The target is an acyl carrier protein from Aliiroseovarius.

Target sequence: MTSISDQLRQFIAEETGMSDDEFQNDTQLFSEGYIDSFTMTAVVAFIEETYEVDIPQSEITLENFDTIDNMTAFITRAKG

Starting nanobody, numbered sequentially along the chain: QVQLQESGGGLVQPGGSLRLSCAASGRTFSDAAVGWFRQAPGKGREFVASISYDGSSTDYTDSVKGRFTISRDNAKNTMYLQMNNLKPEDTATYYCARLWTLEFRGEPIVLAHWGQGTQVTVSS

The two are predicted to dock like this:
């Protein structure tokens, strides 16, 4: 069974070319420069499509998207 | 992934009109601003027009004001750009985009999710 965090790790690794051991689920990906705005955009779009959620402007925050743990918590809340 | 699909481009004479459409497949545009950008050969991608999520606010680059009109139909998950009185300098690949803003250290960072583009050529 593949968890939400595993799916996010896989997507981010493929999108950036990073190996799985270059970042952790609590790595501040955007704030510490591991990903740029183009990658963050791809991640947000991936989340919308994969988990069938609509992400409003008010939810586009680092609290929700800076780490895989943040994203996982957001997705869990959005899916109910 | 949400895919944005532009349509309505083509070859048109100066003074003519075209209507571009941008449809999202999959999930909706809702709660995001959307916009049109264009790129002519040898130039960077430039802003053309944007519209807020509910359609209440629009913005246009100066060179298209009075000639282009952006609109959206959230029920059809589609955005439109009506282009009138077209000029040769309007020749470009036109891209639609979903736009979000991420605040980082007090700075707004634009997250633009681009479509694939449609060619508009204004020539006799």
């Amino acid at each position: 069974m593949t968890s939400i965090s595993d799916q996010l790790r896989q997507f981010i690794a493929e999108e950036t070319g990073m190996s799985d051991d270059e970042f952790q689920n609590d790595t501040q990906l955007f704030s510490e420069g591991y990903i740029d705005s183009f990658t963050m955009t791809a991640v947000v779009a991936f989340i919308e499509e994969t988990y069938e959620v609509d992400i409003p402007q008010s939810e586009i925050t680092l609290e929700n998207f800076d780490t895989i743990d943040n994203m996982t918590a957001f997705i869990t809340r959005a899916k109910g | 992934q949400v895919q944005l699909q532009e349509s309505g481009g083509g070859l048109v004479q100066p003074g003519g009109s075209l209507r571009l459409s941008c449809a999202a497949s999959g999930r909706t545009f809702s709660d995001a601003a959307v916009g049109w950008f264009r790129q002519a050969p040898g130039k960077g991608r430039e802003f053309v027009a944007s519209i807020s999520y509910d359609g209440s606010s629009t913005d246009y680059t100066d060179s298209v004001k009075g000639r282009f009109t952006i609109s959206r139909d959230n029920a059809k998950n589609t955005m439109y750009l009506q282009m009138n009185n077209l000029k040769p300098e309007d020749t470009a690949t036109y891209y639609c985009a979903r736009l979000w803003t991420l605040e980082f250290r007090g700075e707004p960072i634009v997250l633009a999710h681009w479509g694939q583009g449609t060619q508009v050529t204004v020539s006799s």

All structures and effects on binding described here are computed, so however reasonable they seem, none is a measurement.

## Design 1: Arg98 and Phe104

Alanine in place of Arg98 and serine in place of Phe104, both in the nanobody's CDR3 loop, are predicted to be severely damaging. No reliable binding pose emerges. In the starting design, our baseline, Arg98 forms a salt bridge with the target's Glu48, while Phe104 rests against its Phe30, Ser31 and Leu62. Losing either the charge or the ring could be responsible.

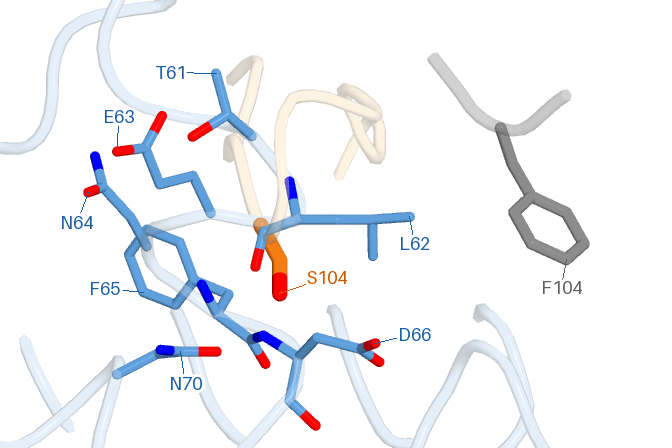
Serine (orange) in place of Phe104 (gray), overlaid on the baseline pose, with target residues including Thr61, Leu62 and Phe65 in blue. The close-ups each come from a single predicted structure, whose polar contacts are dashed; the discussion ignores those that don't recur across predictions.

## Design 2: Thr101

Valine in place of CDR3's Thr101 is predicted to be tolerated, with no clear gain, so the baseline stays. Both residues hydrogen-bond to the target's Gln57 through their backbone, which probably makes the threonine hydroxyl dispensable.

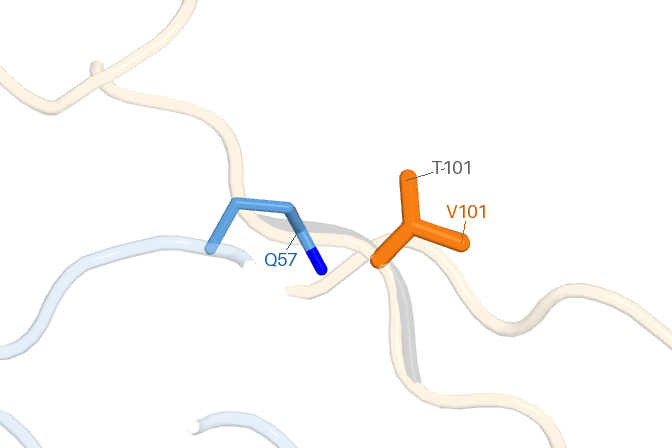
Valine in place of Thr101, beside the target's Gln57.

## Design 3: Glu103 and Leu111

With glutamine in place of Glu103 and aspartate in place of Leu111, both in CDR3, predicted binding weakens sharply. The complex has no dependable pose. Glu103 only grazes the target's Leu62, whereas Leu111 lies against its helical Ser37 and Met40. Burying a charge beside methionine is the likelier problem, though the mutations are not separated.

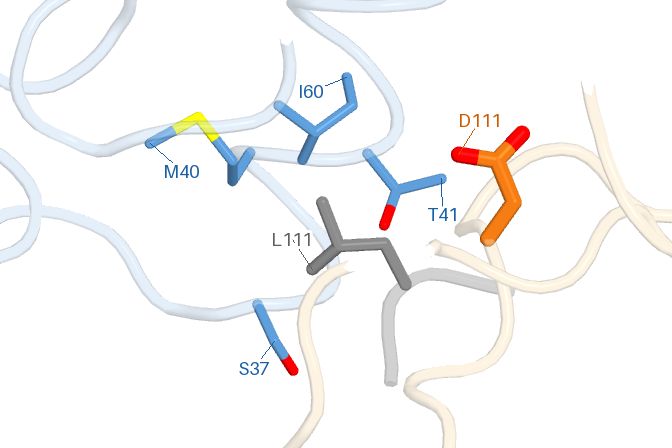
Aspartate in place of Leu111, overlaid on the baseline pose near the target's Ser37 and Met40.

## Design 4: Arg98 and Thr101

Histidine in place of Arg98, together with asparagine in place of Thr101, is predicted to diminish binding greatly. No convincing pose is found. Histidine, shorter and mostly uncharged, is a poor substitute in the salt bridge to the target's Glu48, but asparagine might also disturb the backbone that meets its Gln57.

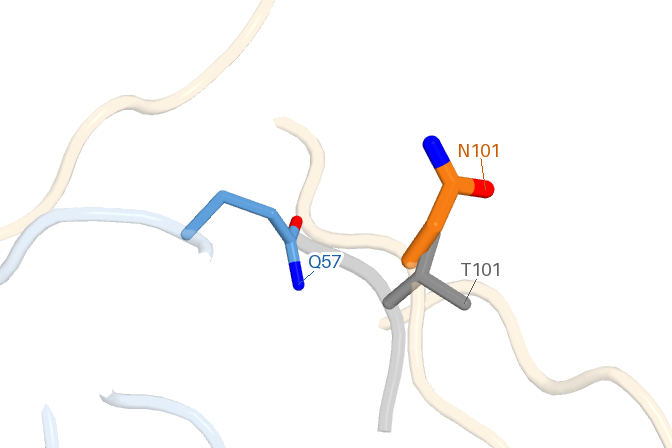
Asparagine in place of Thr101, overlaid on the baseline pose beside the target's Gln57.

## Design 5: Leu99 and Leu102

Phenylalanine in place of Leu99 and valine in place of Leu102, both in CDR3, are predicted to weaken binding. The nanobody adopts a different pose. Leu99 brushes the target's Gln57, but phenylalanine finds no consistent partner. Leu102 nestles among the target's Phe30, Ile60, Thr61 and Leu62, whereas valine meets Ser37, Met40 and Thr41, perhaps being too short to anchor the original site.

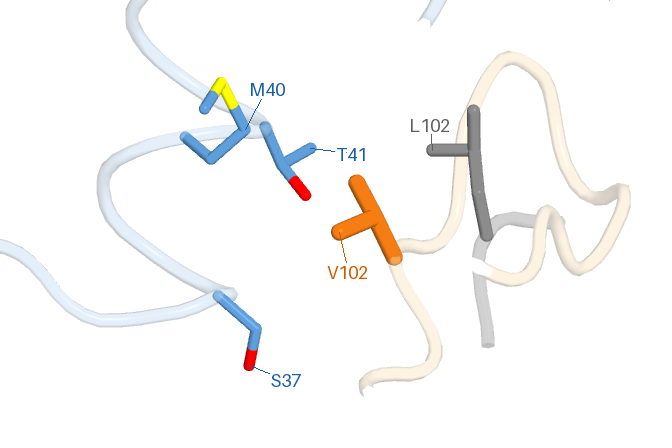
Valine in place of Leu102 near the target's Ser37, Met40 and Thr41, with the old binder overlaid on the new pose.

## Design 6: Thr28 and Trp100

Proline in place of Thr28 in CDR1, with isoleucine in place of Trp100 in CDR3, is predicted to be highly damaging. The pose becomes uncertain. Thr28 touches the target's Asp54, while Trp100 covers its Val44, Glu48 and Ile60 and hydrogen-bonds to the Ile55 backbone. Isoleucine's side chain cannot make that bond, and proline may also distort CDR1.

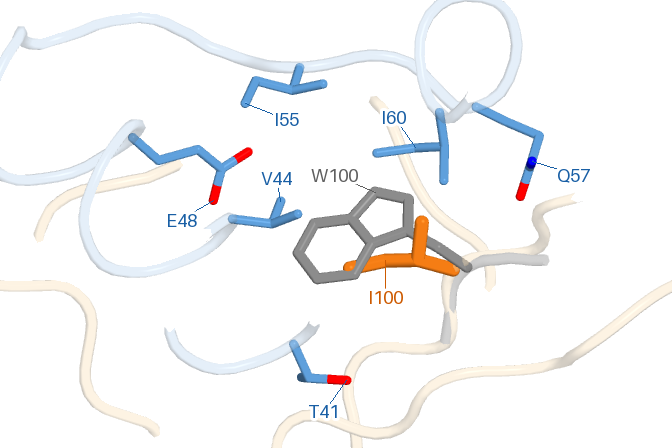
Isoleucine in place of Trp100, overlaid on the baseline pose near the target's Val44, Glu48, Ile55 and Ile60.

## Design 7: Trp100

Phenylalanine in place of Trp100 is predicted to diminish binding. The smaller ring keeps only the contact with the target's Ile60 and has no donor for the Ile55 backbone. Elsewhere, the nanobody's Arg27 loses the target's Glu52, and its Leu111 loses Met40. Aromatic character alone appears insufficient here.

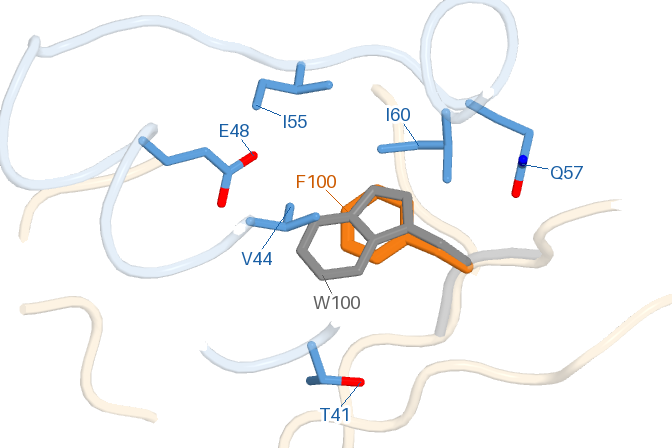
Phenylalanine in place of Trp100, near the target's Val44, Ile55 and Ile60.

## Design 8: Thr28 and Glu103

Arginine in place of Thr28 and isoleucine in place of Glu103 are predicted to be tolerated, ranking about level with the baseline, which stays. Arginine turns a simple contact with the target's Asp54 into a salt bridge, while isoleucine, like glutamate, merely skims its Leu62. The nanobody's Arg27 already pairs with Asp54, so another positive charge may add little.

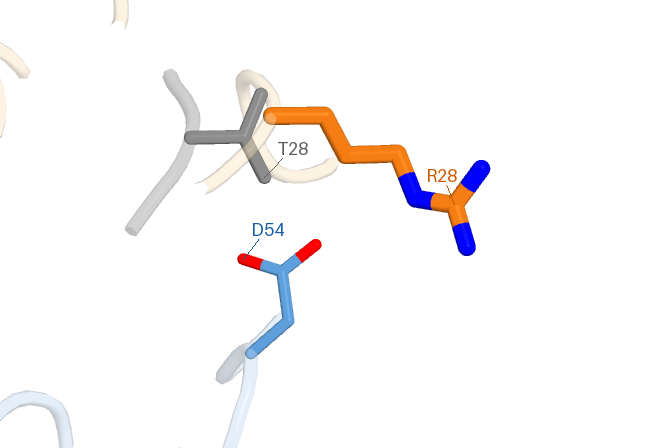
Arginine in place of Thr28, beside the target's Asp54.

## Design 9: Arg98 and Leu111

Predicted binding is greatly diminished by tyrosine in place of Arg98 and isoleucine in place of Leu111. No trustworthy pose results. Tyrosine cannot form the salt bridge to the target's Glu48, and isoleucine changes the shape presented to its Ser37 and Met40. Either could matter.

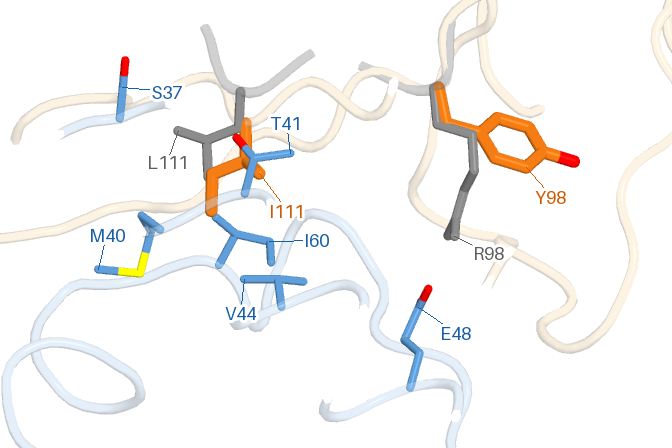
Tyrosine in place of Arg98 and isoleucine in place of Leu111, overlaid on the baseline pose near the target's Ser37, Met40 and Glu48.

## Design 10: Phe104

Glutamine in place of Phe104 is predicted to be damaging. It still reaches the target's Phe30 and Leu62 but loses Ser31. A flexible polar amide probably covers this greasy patch less well than a flat hydrophobic ring.

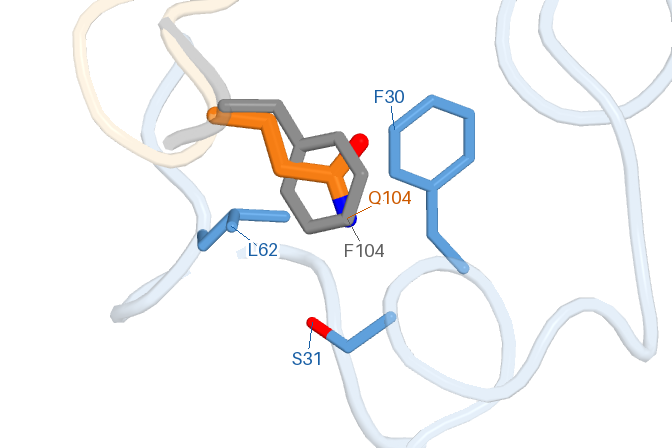
Glutamine in place of Phe104, with the target's Phe30, Ser31 and Leu62.

## Design 11: Leu102

Glutamine in place of Leu102 is predicted to weaken binding drastically. This mutation alone leaves no reliable pose. Leucine's site among the target's Phe30, Ile60, Thr61 and Leu62 is largely nonpolar, so an amide would likely shed water there without gaining hydrogen bonds in return.

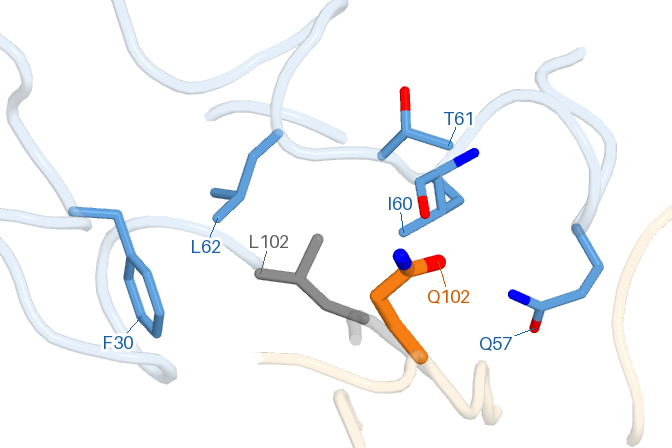
Glutamine in place of Leu102, overlaid on the baseline pose among the target's Phe30, Ile60, Thr61 and Leu62.

## Design 12: Asp31 and Trp100

Asparagine in place of Asp31 in CDR1 and tyrosine in place of Trp100 are predicted to strengthen binding. This pair becomes the new baseline.

Like tryptophan, tyrosine contacts the target's Val44 and Ile60 and hydrogen-bonds to the Ile55 backbone. It also touches Gln57 and hydrogen-bonds to Glu48. Asparagine keeps the contact with the target's Pro56 and adds Ile55, though the backbone bond to Gln57 drops out. The nanobody's Arg27 trades the target's Val53 for Glu48. Tyrosine's hydroxyl may help, as may removing a negative charge near an acidic surface, but neither mutation can be credited alone.

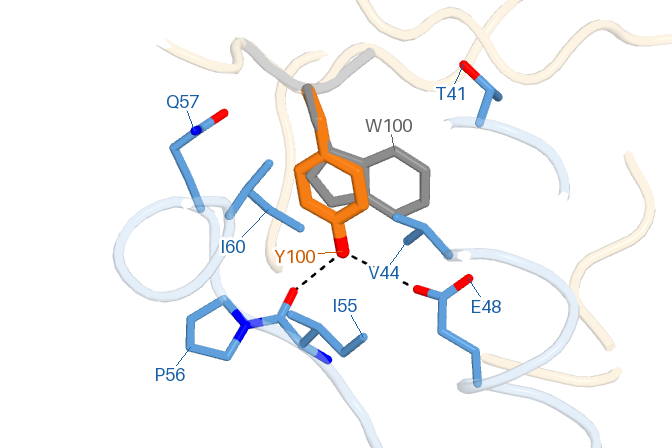
Tyrosine in place of Trp100, with the target's Val44, Glu48, Ile55, Gln57 and Ile60.

## Design 13: Phe104 and Ala112

Tryptophan in place of Phe104 and histidine in place of CDR3's Ala112 are predicted to be very damaging. The model settles on no credible pose. Tryptophan may be too bulky where phenylalanine meets the target's Phe30, Ser31 and Leu62. Ala112 hardly reaches the target's Thr41, and histidine's share of the effect is unknown.

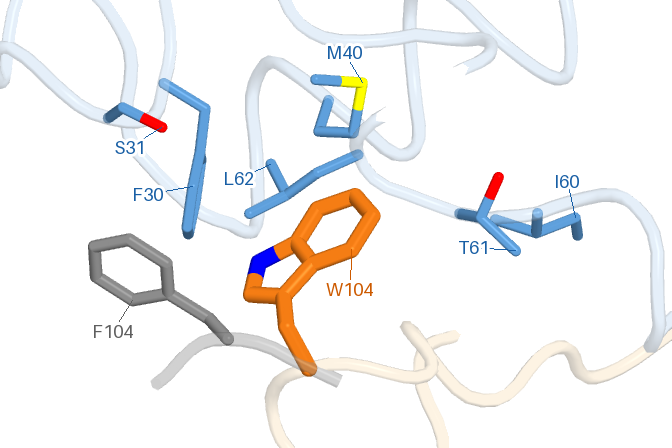
Tryptophan in place of Phe104, near the target's Phe30, Ser31 and Leu62.

## Design 14: Tyr100 and Ile109

Aspartate in place of Tyr100, with valine in place of Ile109 in CDR3, is predicted to diminish binding steeply. The pose is unresolved. Aspartate removes the ring and would bring a negative charge toward the target's Glu48, a plausible source of repulsion. Valine also shortens a side chain that leans on the target's Phe30.

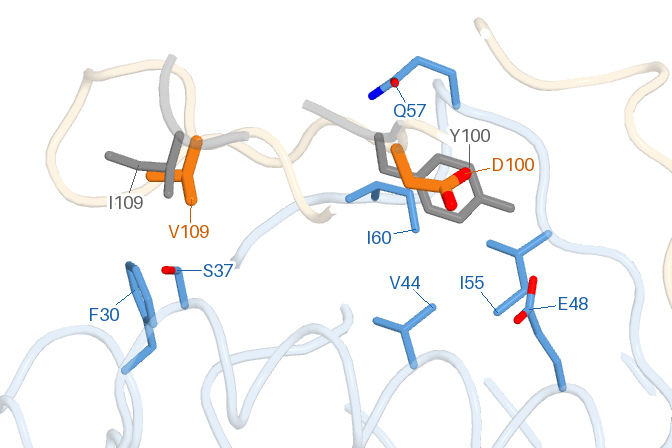
Aspartate in place of Tyr100 and valine in place of Ile109, overlaid on the baseline pose near the target's Phe30, Val44 and Glu48.

## Design 15: Thr101

On the current baseline, valine in place of Thr101 is predicted to be neutral, and it is not retained. The backbone hydrogen bond to the target's Gln57 again survives, suggesting that these similarly shaped side chains are interchangeable.

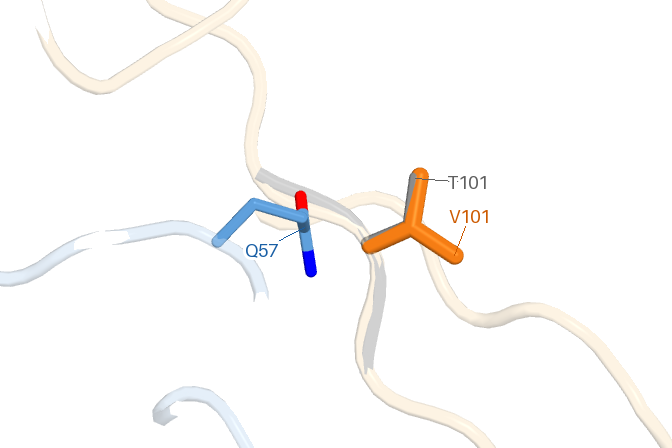
Valine in place of Thr101, next to the target's Gln57.

## Design 16: Tyr100 and Arg105

Phenylalanine in place of Tyr100 and tyrosine in place of CDR3's Arg105 are predicted to weaken binding greatly. No firm pose remains. Phenylalanine lacks the hydroxyl that can bond to the target's Glu48 and Ile55 backbone, echoing design 7. Arg105 only brushes the target's Ser31, but losing its charge could contribute.

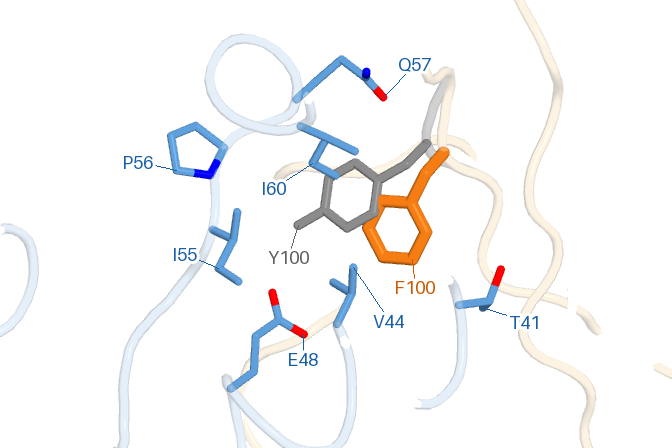
Phenylalanine in place of Tyr100, near the target's Glu48, Ile55 and Ile60.

## Design 17: Leu111

Isoleucine in place of Leu111 is predicted to be severely damaging. Even without design 9's accompanying mutation, no dependable pose appears. Isoleucine is similarly hydrophobic but branches closer to the backbone, so the fit against the target's Ser37 and Met40, or the loop's conformation, seems to depend on leucine's shape.

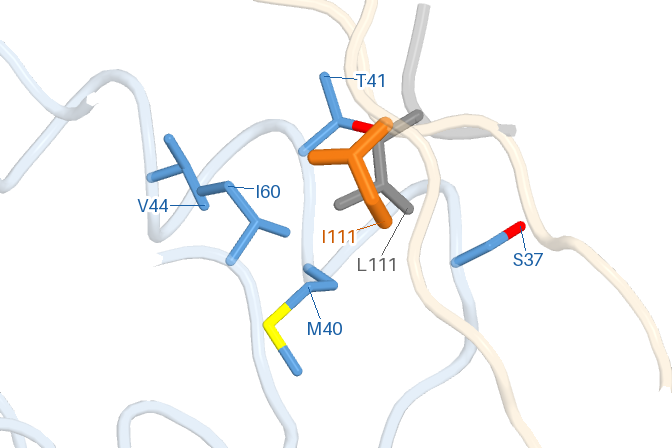
Isoleucine in place of Leu111, near the target's Ser37, Met40 and Thr41.

## Design 18: Tyr100 and Leu102

Tryptophan in place of Tyr100 and phenylalanine in place of Leu102 are predicted to diminish binding. Tryptophan keeps the target's Val44 and Ile60 but loses Gln57 and the hydrogen bonds to Glu48 and Ile55. Phenylalanine keeps the target's Phe30, Ile60 and Leu62 but loses Thr61. Since tryptophan bonds to Ile55 in the starting design, the added bulk at 102 may be shifting the loop.

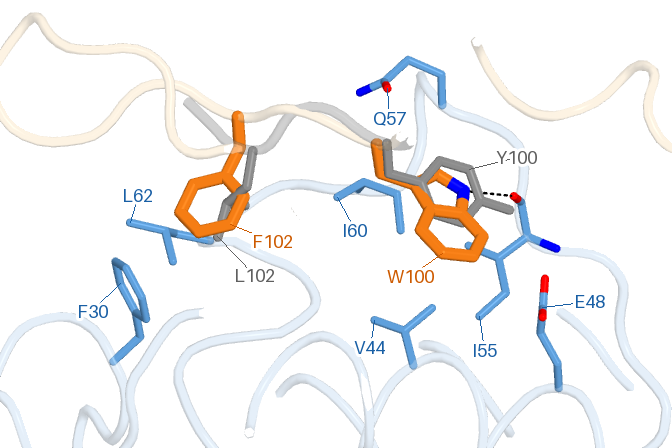
Tryptophan in place of Tyr100 and phenylalanine in place of Leu102, near the target's Phe30, Val44, Ile60 and Leu62.

## Design 19: Ala112

Tyrosine in place of Ala112 is predicted to boost binding, and it joins the baseline. Like alanine, it makes only glancing contact with the target's Thr41, so the contacts do not explain the gain.

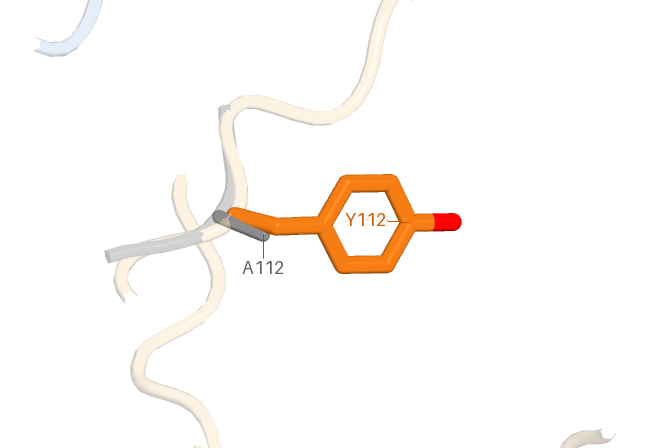
Tyrosine in place of Ala112, with no target residue close enough to be drawn.

## What the predictions favor

The best design is design 19, carrying Asn31, Tyr100 and Tyr112. It is predicted to bind far better than the starting nanobody, with moderate confidence in the modelled interface.

Final sequence: QVQLQESGGGLVQPGGSLRLSCAASGRTFSNAAVGWFRQAPGKGREFVASISYDGSSTDYTDSVKGRFTISRDNAKNTMYLQMNNLKPEDTATYYCARLYTLEFRGEPIVLYHWGQGTQVTVSS

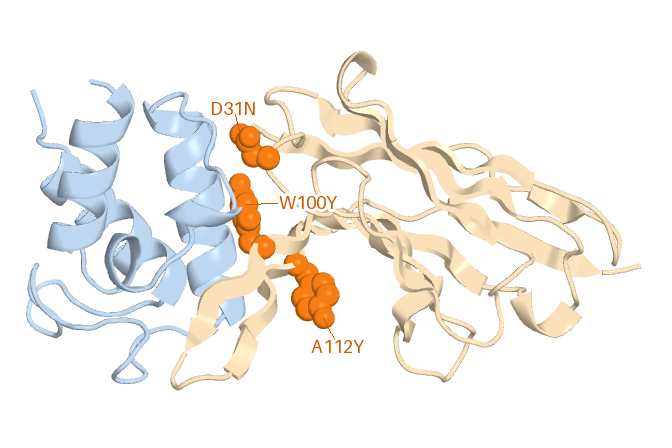
The final complex, with the target pale blue, the nanobody pale orange and the mutated side chains as orange spheres.

The predictions favor a CDR3 that fits the target's hydrophobic surface closely: leucine at 102 among Phe30, Ile60, Thr61 and Leu62, phenylalanine at 104 over Phe30 and Leu62, and leucine at 111 against Ser37 and Met40. Position 100 suits a ring that also donates a hydrogen bond, with tyrosine covering the target's Val44 and Ile60 while bonding to Glu48 and the Ile55 backbone.

Nearby, the nanobody's Arg27 and Arg98 pair with the target's Asp54 and Glu48, although neither arginine is tested alone. Asn31, favored alongside Tyr100, lies against the target's Ile55 and Pro56, and the backbones at 31 and 101 bond to its Gln57. Positions 28, 101 and 103 accept some variation, while tyrosine at 112 is favored for unclear reasons.

The predictions argue against polar side chains at 102 and 104, rings without a donor at 100, and even a subtle change of shape at 111. More tentatively, they discourage removing Arg98, resizing the side chains at 102 or 104, or placing negative charge at 100 or 111.